# Fitting a minibinder to a DUF2218 protein

A lone methionine sat among arginines, lysines and histidines on the surface of the target, a DUF2218 domain-containing protein from Gammaproteobacteria. Facing it was a helical minibinder of 94 residues. All structures and binding changes described here came from computation, not from experiments.

Target sequence: MFRSTSHVRTESAARYVNRLCKHWGHKFEVELTPERGFIDFGDSNCELLAHPDHVLMILNSPDEDSLAHMQNVVADHLQRMANSESLEIAWQPAES

Starting binder: MSRRERELRRRLAALARRMRRIIERVLRENPGLSGDDRDDLRFFINELRDFAEHPEEYKDPKGFMAQIIELILEFFGGFPEFHPLPELYEEAVR

Co-folded model of the target and the binder:
């Protein structure tokens, strides 16, 4: 598995993680607690950890092309859940 | 997709468009809403728009619409504009 992480600054982390997991719960298998979401896309997955001042996202995919695709999908959807707040979303490679 | 599944999605999409108009009216008529409340209502508008434009992409359209209505009533049930939503939902899914 190839892995990447993103630290997204926001004071509304729990709110956006909740929105994203509820949205994607109608499309994928999702686990949701107040501070943690996990979305199973099948071959890929994303864990979201809500901290007071950021969201930590941890994305796993089977190959580099899938990882790059899913990075864009997750980032676009997180930005949509944030609504009018503009998020700075950047991905860093990580060891899995 | 069956004819019944397409018809259900059409009826729920129509309800989603109606719900957007109701939410827009609440936003317009209630300038005292907090920033978080306004953001939540705008979020519901965006989710309802996505559903109405792409209902075939939702595997569980009834569940999606029910959840939106439940959240609206949980956080905004003090606004009588939203009180008819459960009945409108039941009519749409008949």
């Amino acid at each position: 598995m190839f892995r990447s992480t993103s630290h997204v600054r926001t004071e509304s982390a729990a709110r956006y993680v909740n929105r994203l997991c509820k949205h994607w719960g109608h499309k994928f298998e999702v686990e949701l607690t107040p501070e943690r979401g996990f979305i199973d896309f099948g071959d890929s997955n994303c864990e979201l950890l809500a901290h007071p001042d950021h969201v930590l996202m941890i994305l796993n995919s089977p190959d580099e092309d899938s990882l790059a695709h899913m990075q864009n999908v997750v980032a676009d959807h997180l930005q949509r859940m944030a609504n009018s707040e503009s998020l700075e979303i950047a991905w860093q490679p990580a060891e899995s | 997709m069956s004819r019944r599944e397409r018809e259900l999605r059409r009826r729920l999409a129509a309800l989603a468009r109606r719900m957007r108009r109701i939410i827009e009216r609440v936003l317009r008529e209630n300038p005292g809403l907090s920033g978080d409340d306004r953001d939540d209502l705008r979020f519901f508008i965006n989710e309802l728009r996505d559903f109405a434009e792409h209902p075939e992409e939702y595997k569980d359209p009834k569940g999606f619409m029910a959840q939106i209505i439940e959240l609206i009533l949980e956080f905004f049930g003090g606004f009588p504009e939203f009180h008819p939503l459960p009945e409108l939902y039941e009519e749409a899914v008949r």

Each mutant of the binder was compared with the parent, meaning the best design up to that point.

## Beside the target's methionine

The first mutation, p.Phe43Trp, replaced a helix 2 ring that rested against the target's Arg19 and Met81. Predicted affinity rose, and the mutant became the parent. Tryptophan kept both partners, while the binder's Leu71 gained contact with target Lys22. The larger ring probably filled the space more fully.

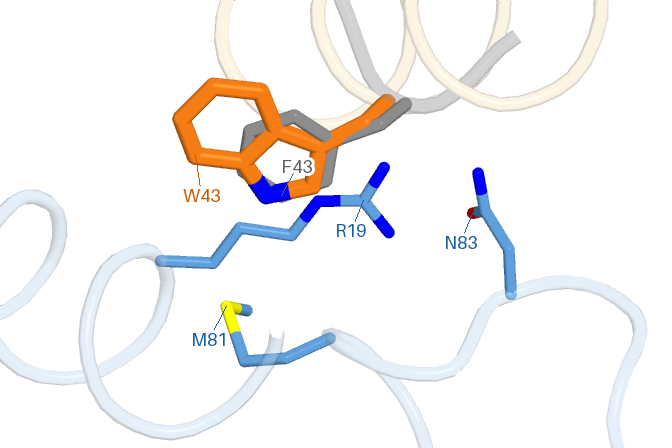
The p.Phe43Trp site, with the old side chain in gray, the new in orange, and target Arg19, Met81 and Asn83 in blue. These views use one predicted model apiece and draw its polar contacts as dashes; the discussion ignores those that don't recur across predictions.

## Helix 3 and its surroundings

In p.Asp60Ser + p.Phe75Ala + p.Glu87Ala, only Asp60 had even grazed the target, at His26. Computed binding went up, and all three mutations were kept. Ser60 stayed marginal; elsewhere, binder Gln67 settled against target His26, and binder Asp39 lost a hydrogen bond to target Ser84. These shifts offered no clear explanation.

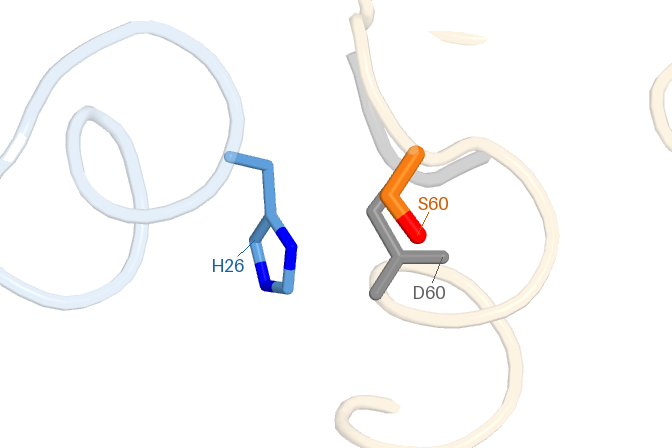
The p.Asp60Ser site beside target His26.

The conservative p.Lys62Arg altered a helix 3 residue with no lasting target contact. Predicted affinity was essentially unchanged, so the parent stayed. Arginine found no partner either.

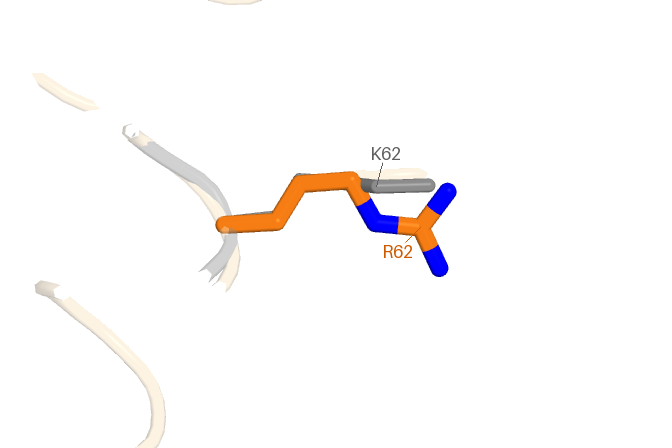
The p.Lys62Arg site, with no target residue near enough to draw.

Next, p.Gln67Glu + p.Glu74Gln changed a glutamine hydrogen-bonded to target His26 and a glutamate without a regular partner. Predicted affinity was higher, making this the new parent. Glu67 kept the bond, and binder Asp39 regained its link to target Ser84. A carboxylate may have suited this basic surface, although neither mutation was tested alone.

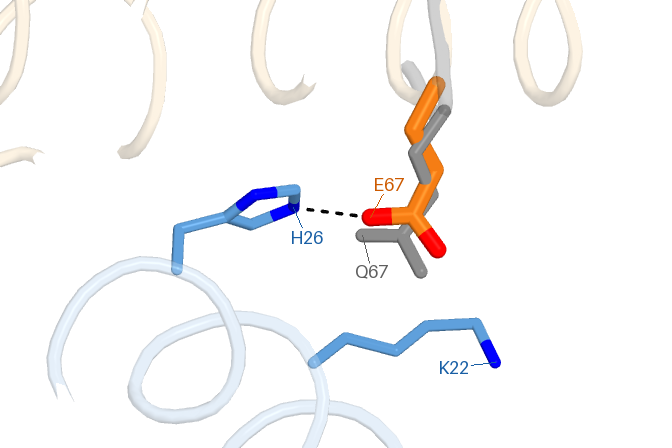
The p.Gln67Glu site with target Lys22 and His26.

With p.Trp43Tyr + p.Glu67Asp, both the ring on target Arg19 and Met81 and the acid on target His26 became smaller. Computed binding went down. Tyr43 kept its neighbors, but Asp67 lost the hydrogen bond, perhaps for lack of reach, and binder Leu71 left target Lys22.

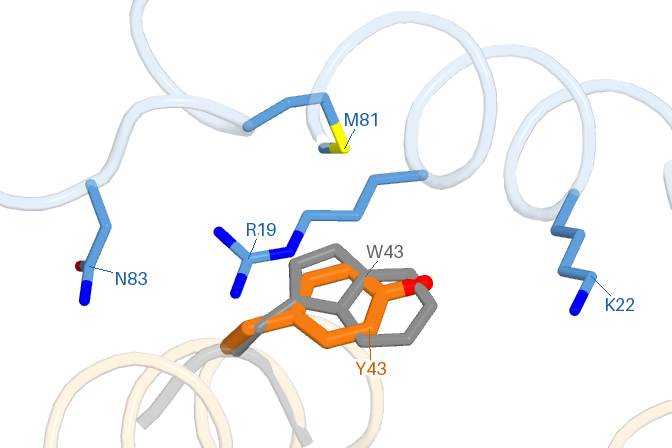
The p.Trp43Tyr site with target Arg19, Lys22, Met81 and Asn83.

The mutant p.Glu67Lys + p.Pro84Arg reversed the charge facing target His26 and replaced a noncontacting proline in helix 4. Predicted affinity fell sharply. Lys67 only brushed His26, and the binder's Asp50 and Tyr58 lost their hold on target Lys27. Extra positive charge was plausibly unwelcome near so basic a site.

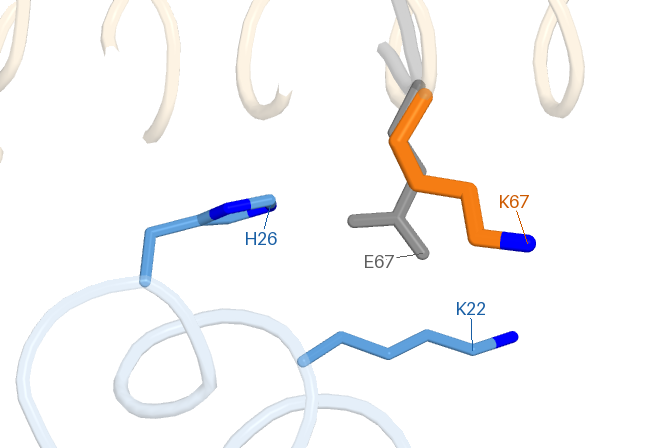
The p.Glu67Lys site with target Lys22 and His26.

In p.Trp43Tyr + p.Glu57Lys + p.Leu71His, the tryptophan had covered target Arg19 and Met81, the glutamate had paired with target Lys27, and the leucine had touched target Lys22. Predicted affinity was much lower. His71 still met Lys22, but Tyr43 lost Met81 and Lys57 made no salt bridge. Poorer packing and charge reversal could both have contributed.

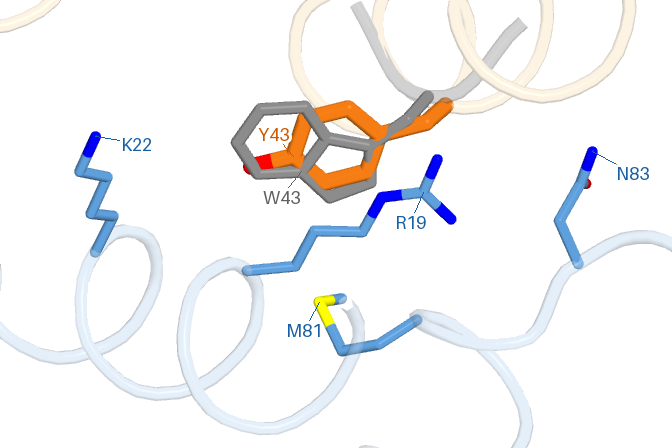
This mutant's p.Trp43Tyr, shown with target Arg19, Lys22, Met81 and Asn83.

## The acidic face of helix 2

The pair p.Glu47Tyr + p.Asp50His removed one acid hydrogen-bonded to target His23 and another salt-bridged to target Lys27 and Arg80. Computed binding went down steeply. The binder could not be placed reliably, so blaming lost charge or added bulk remained a guess.

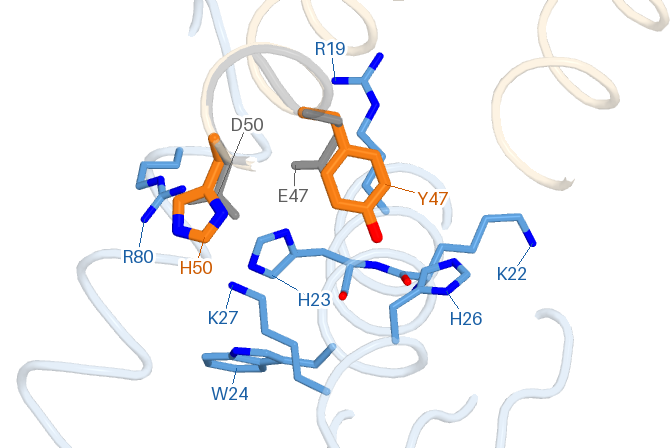
The mutant p.Glu47Tyr + p.Asp50His laid onto the parent's pose, near target His23, Lys27 and Arg80.

In p.Asp36Arg + p.Glu47Val, the old residues had formed a salt bridge with target Arg15 and the hydrogen bond to target His23. Predicted affinity fell a long way. Arg36 retained a backbone hydrogen bond to Arg15 but brought like charges together, while Val47 touched His23 without bonding to it. Either change could have been costly.

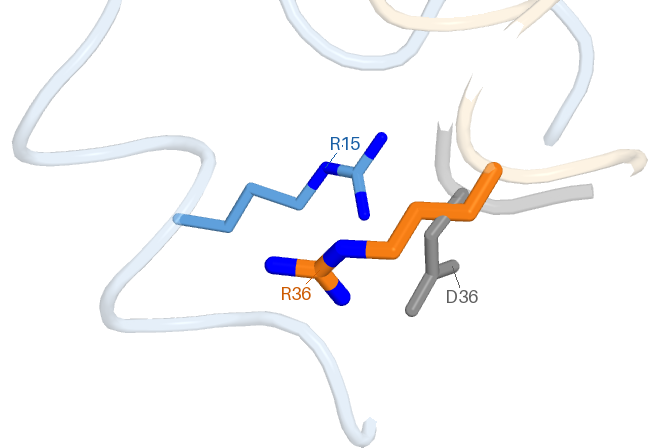
The p.Asp36Arg site with target Arg15.

The mutant p.Glu47Asp + p.Lys59Pro shortened the acid at target His23 and replaced a loop lysine. That lysine had lain along target His26 and Lys27, bonded to the backbone of His26 and Phe28, and paired with Glu29. Computed binding went far down, and no dependable arrangement emerged. Proline lacks both a backbone NH and a charge, which may have undone the loop's attachment.

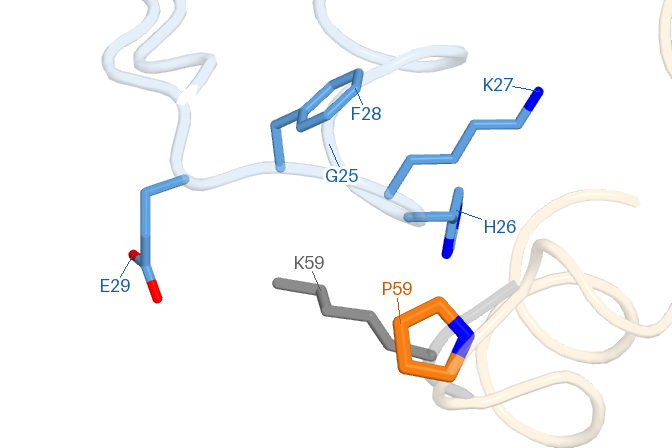
The p.Lys59Pro site beside the target stretch from Gly25 to Glu29.

With p.Asp39Leu + p.Trp43Arg, the binder exchanged an aspartate linked to target Arg15, Arg19, Asn83 and Ser84, along with the ring over target Arg19 and Met81. Predicted affinity was far lower. The binder shifted: Leu39 had no stable partner, Arg43 met target Gln79, and binder Asp40 lost its salt bridges. The original residues had probably helped hold helix 2 in register.

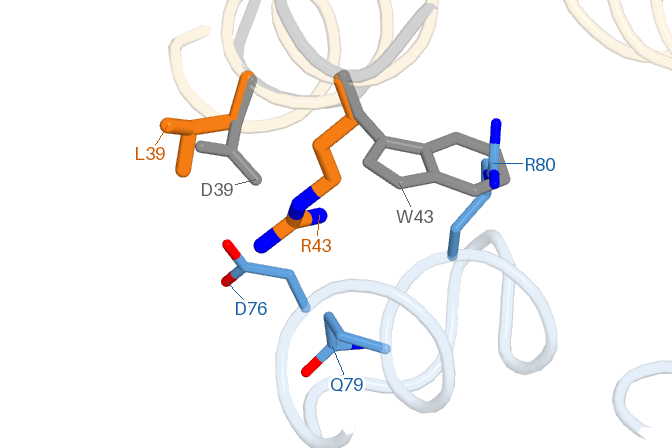
The p.Asp39Leu + p.Trp43Arg sites near target Asp76, Gln79 and Arg80, with the parent laid onto the new pose.

## Facing the target's histidines

On its own, p.Glu67Leu put a hydrocarbon in place of the acid bonded to target His26. Predicted affinity fell markedly. Leu67 leaned on target Lys22 instead, and the binder's Lys59 and Leu71 lost packing contacts. Together with the aspartate and lysine mutants, this suggested that position 67 needed a hydrogen-bond acceptor long enough to reach His26.

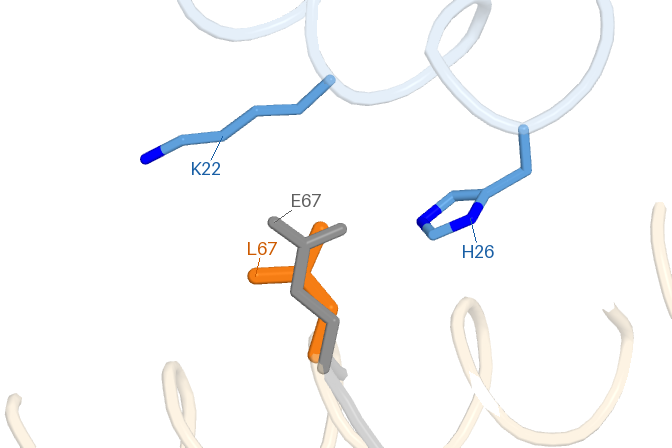
The p.Glu67Leu site with target Lys22 and His26.

The triple p.Glu47Asp + p.Tyr58Glu + p.Lys59Glu changed the partner of target His23 and two loop residues lying against target His26 and Lys27. Computed binding went down heavily. Asp47 still bonded to His23 and Glu58 bonded to His26, but Glu59 lacked the lysine's backbone bonds, and binder Asp50 and Glu57 lost their bridges to Lys27. Added negative charge apparently could not replace the loop's specific fit.

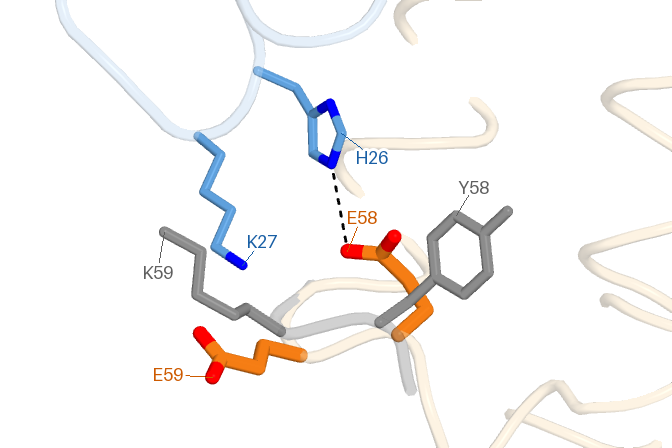
The p.Tyr58Glu + p.Lys59Glu sites near target His26 and Lys27, with the parent laid onto the new pose.

In p.Glu47Phe + p.Asp50Asn, neutral residues replaced the acids that engaged target His23, Lys27 and Arg80. Predicted affinity was much lower, with no trustworthy docking geometry. Losing those polar interactions was a plausible cause.

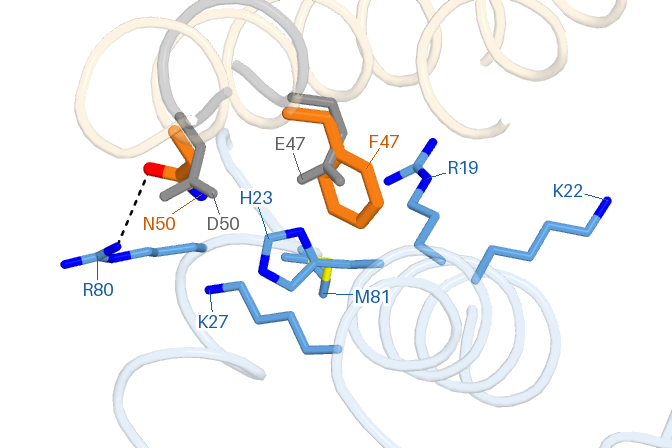
The p.Glu47Phe + p.Asp50Asn sites near target His23, Lys27 and Arg80.

The mutant p.Glu47Asn + p.Asp50Tyr replaced the same acids, this time with the amide at the His23 contact and the ring at the salt bridges. Predicted affinity again fell sharply, and the binder's placement was uncertain. Removing both charges, common to all the mutants of this pair, seemed the likeliest reason.

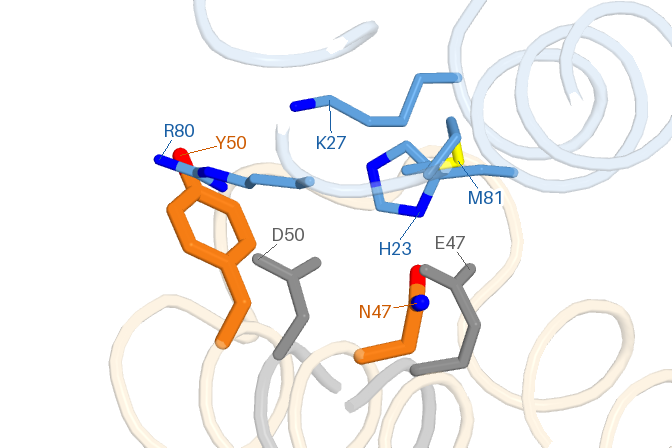
The p.Glu47Asn + p.Asp50Tyr sites with target His23, Lys27, Arg80 and Met81.

## Across and behind the binding face

The pair p.Asp39Ile + p.Phe64Ile altered the aspartate bridging target Arg15 and Arg19 and a ring resting on target His26. Computed binding went down. Ile64 still touched His26, but Ile39 disengaged and the binder moved, taking its Trp43 to target His23, His77 and Arg80. As with leucine, a nonpolar residue at position 39 seemed unable to anchor the helix.

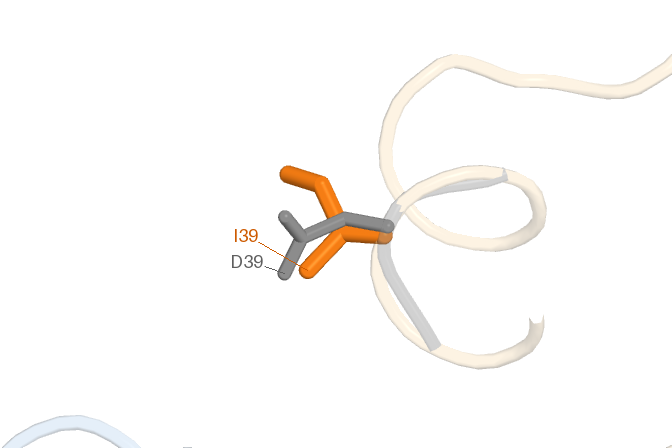
The p.Asp39Ile site, with the parent laid onto the new pose and no target residue near enough to draw.

Neither residue replaced in p.Ala13Val + p.Leu85Phe, in helices 1 and 4, had made lasting contact with the target. Predicted affinity rose, and both mutations were carried forward. The new side chains also stayed off the target, though binder Lys59 gained a hydrogen bond to the backbone of target Gly25. Altered packing within the binder was possible, but the contacts did not establish a cause.

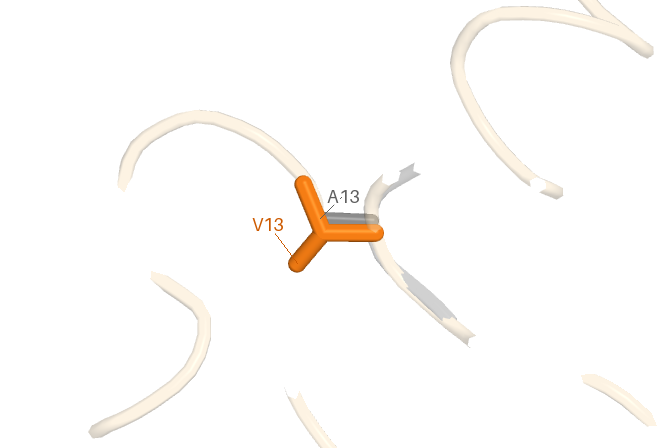
The p.Ala13Val site, with no target residue close enough to show.

In p.Glu47Arg + p.Gly63Gln + p.Phe64Gln, the glutamate had bonded to target His23, while the glycine had skimmed target His26 and the phenylalanine had pressed against it. Predicted affinity was far lower, and no reliable complex emerged. Arginine may have been repelled by the basic site, though its effect could not be separated from the others.

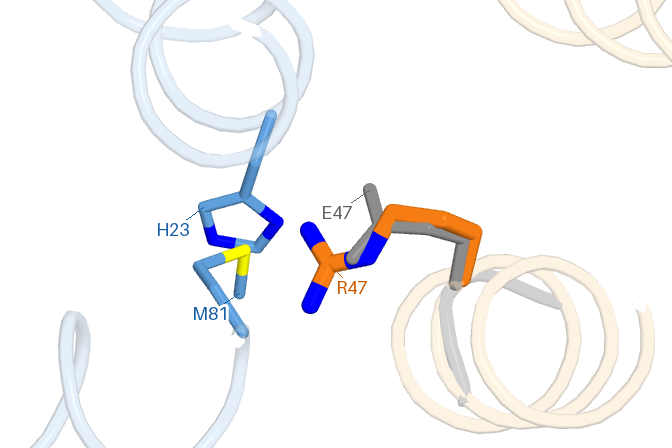
The p.Glu47Arg site near target His23 and Met81, with the mutant laid onto the parent's pose.

## What this target wants

The best design carried p.Ala13Val + p.Phe43Trp + p.Asp60Ser + p.Gln67Glu + p.Glu74Gln + p.Phe75Ala + p.Leu85Phe + p.Glu87Ala. Its predicted affinity was far higher than the starting binder's, and its interface was modelled with confidence.

Final binder: MSRRERELRRRLVALARRMRRIIERVLRENPGLSGDDRDDLRWFINELRDFAEHPEEYKSPKGFMAEIIELILQAFGGFPEFHPFPALYEEAVR

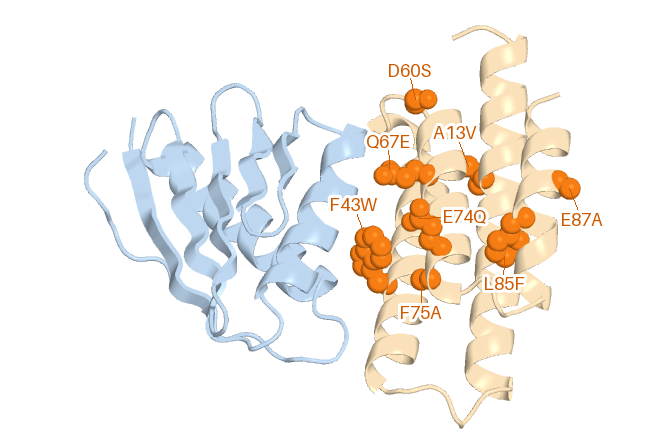
The final complex, with the target in pale blue, the binder in pale orange, and side chains that differ from the start as orange spheres.

The predictions favored an acidic helix 2, with Asp36, Asp39 and Asp40 facing the target's Arg15 and Arg19 patch, Glu47 bonding to target His23, and Asp50 pairing with target Lys27. Amid these acids, position 43 did best with tryptophan spread over target Arg19 and Met81.

In helix 3, they favored glutamate at position 67 to reach target His26, with the nonpolar Phe64 and Leu71 against target His26 and Lys22. The binder's loop supplied Glu57 and aromatic Tyr58 for target Lys27, plus Lys59 for the target's backbone and Glu29.

The changes to avoid were stripping or reversing the interface acids, putting a short or nonpolar residue at position 67, and replacing Lys59, a positive residue that fitted despite the basic surface. Most of that evidence came from combined mutations; among the contact positions, only 43 and 67 were tested alone.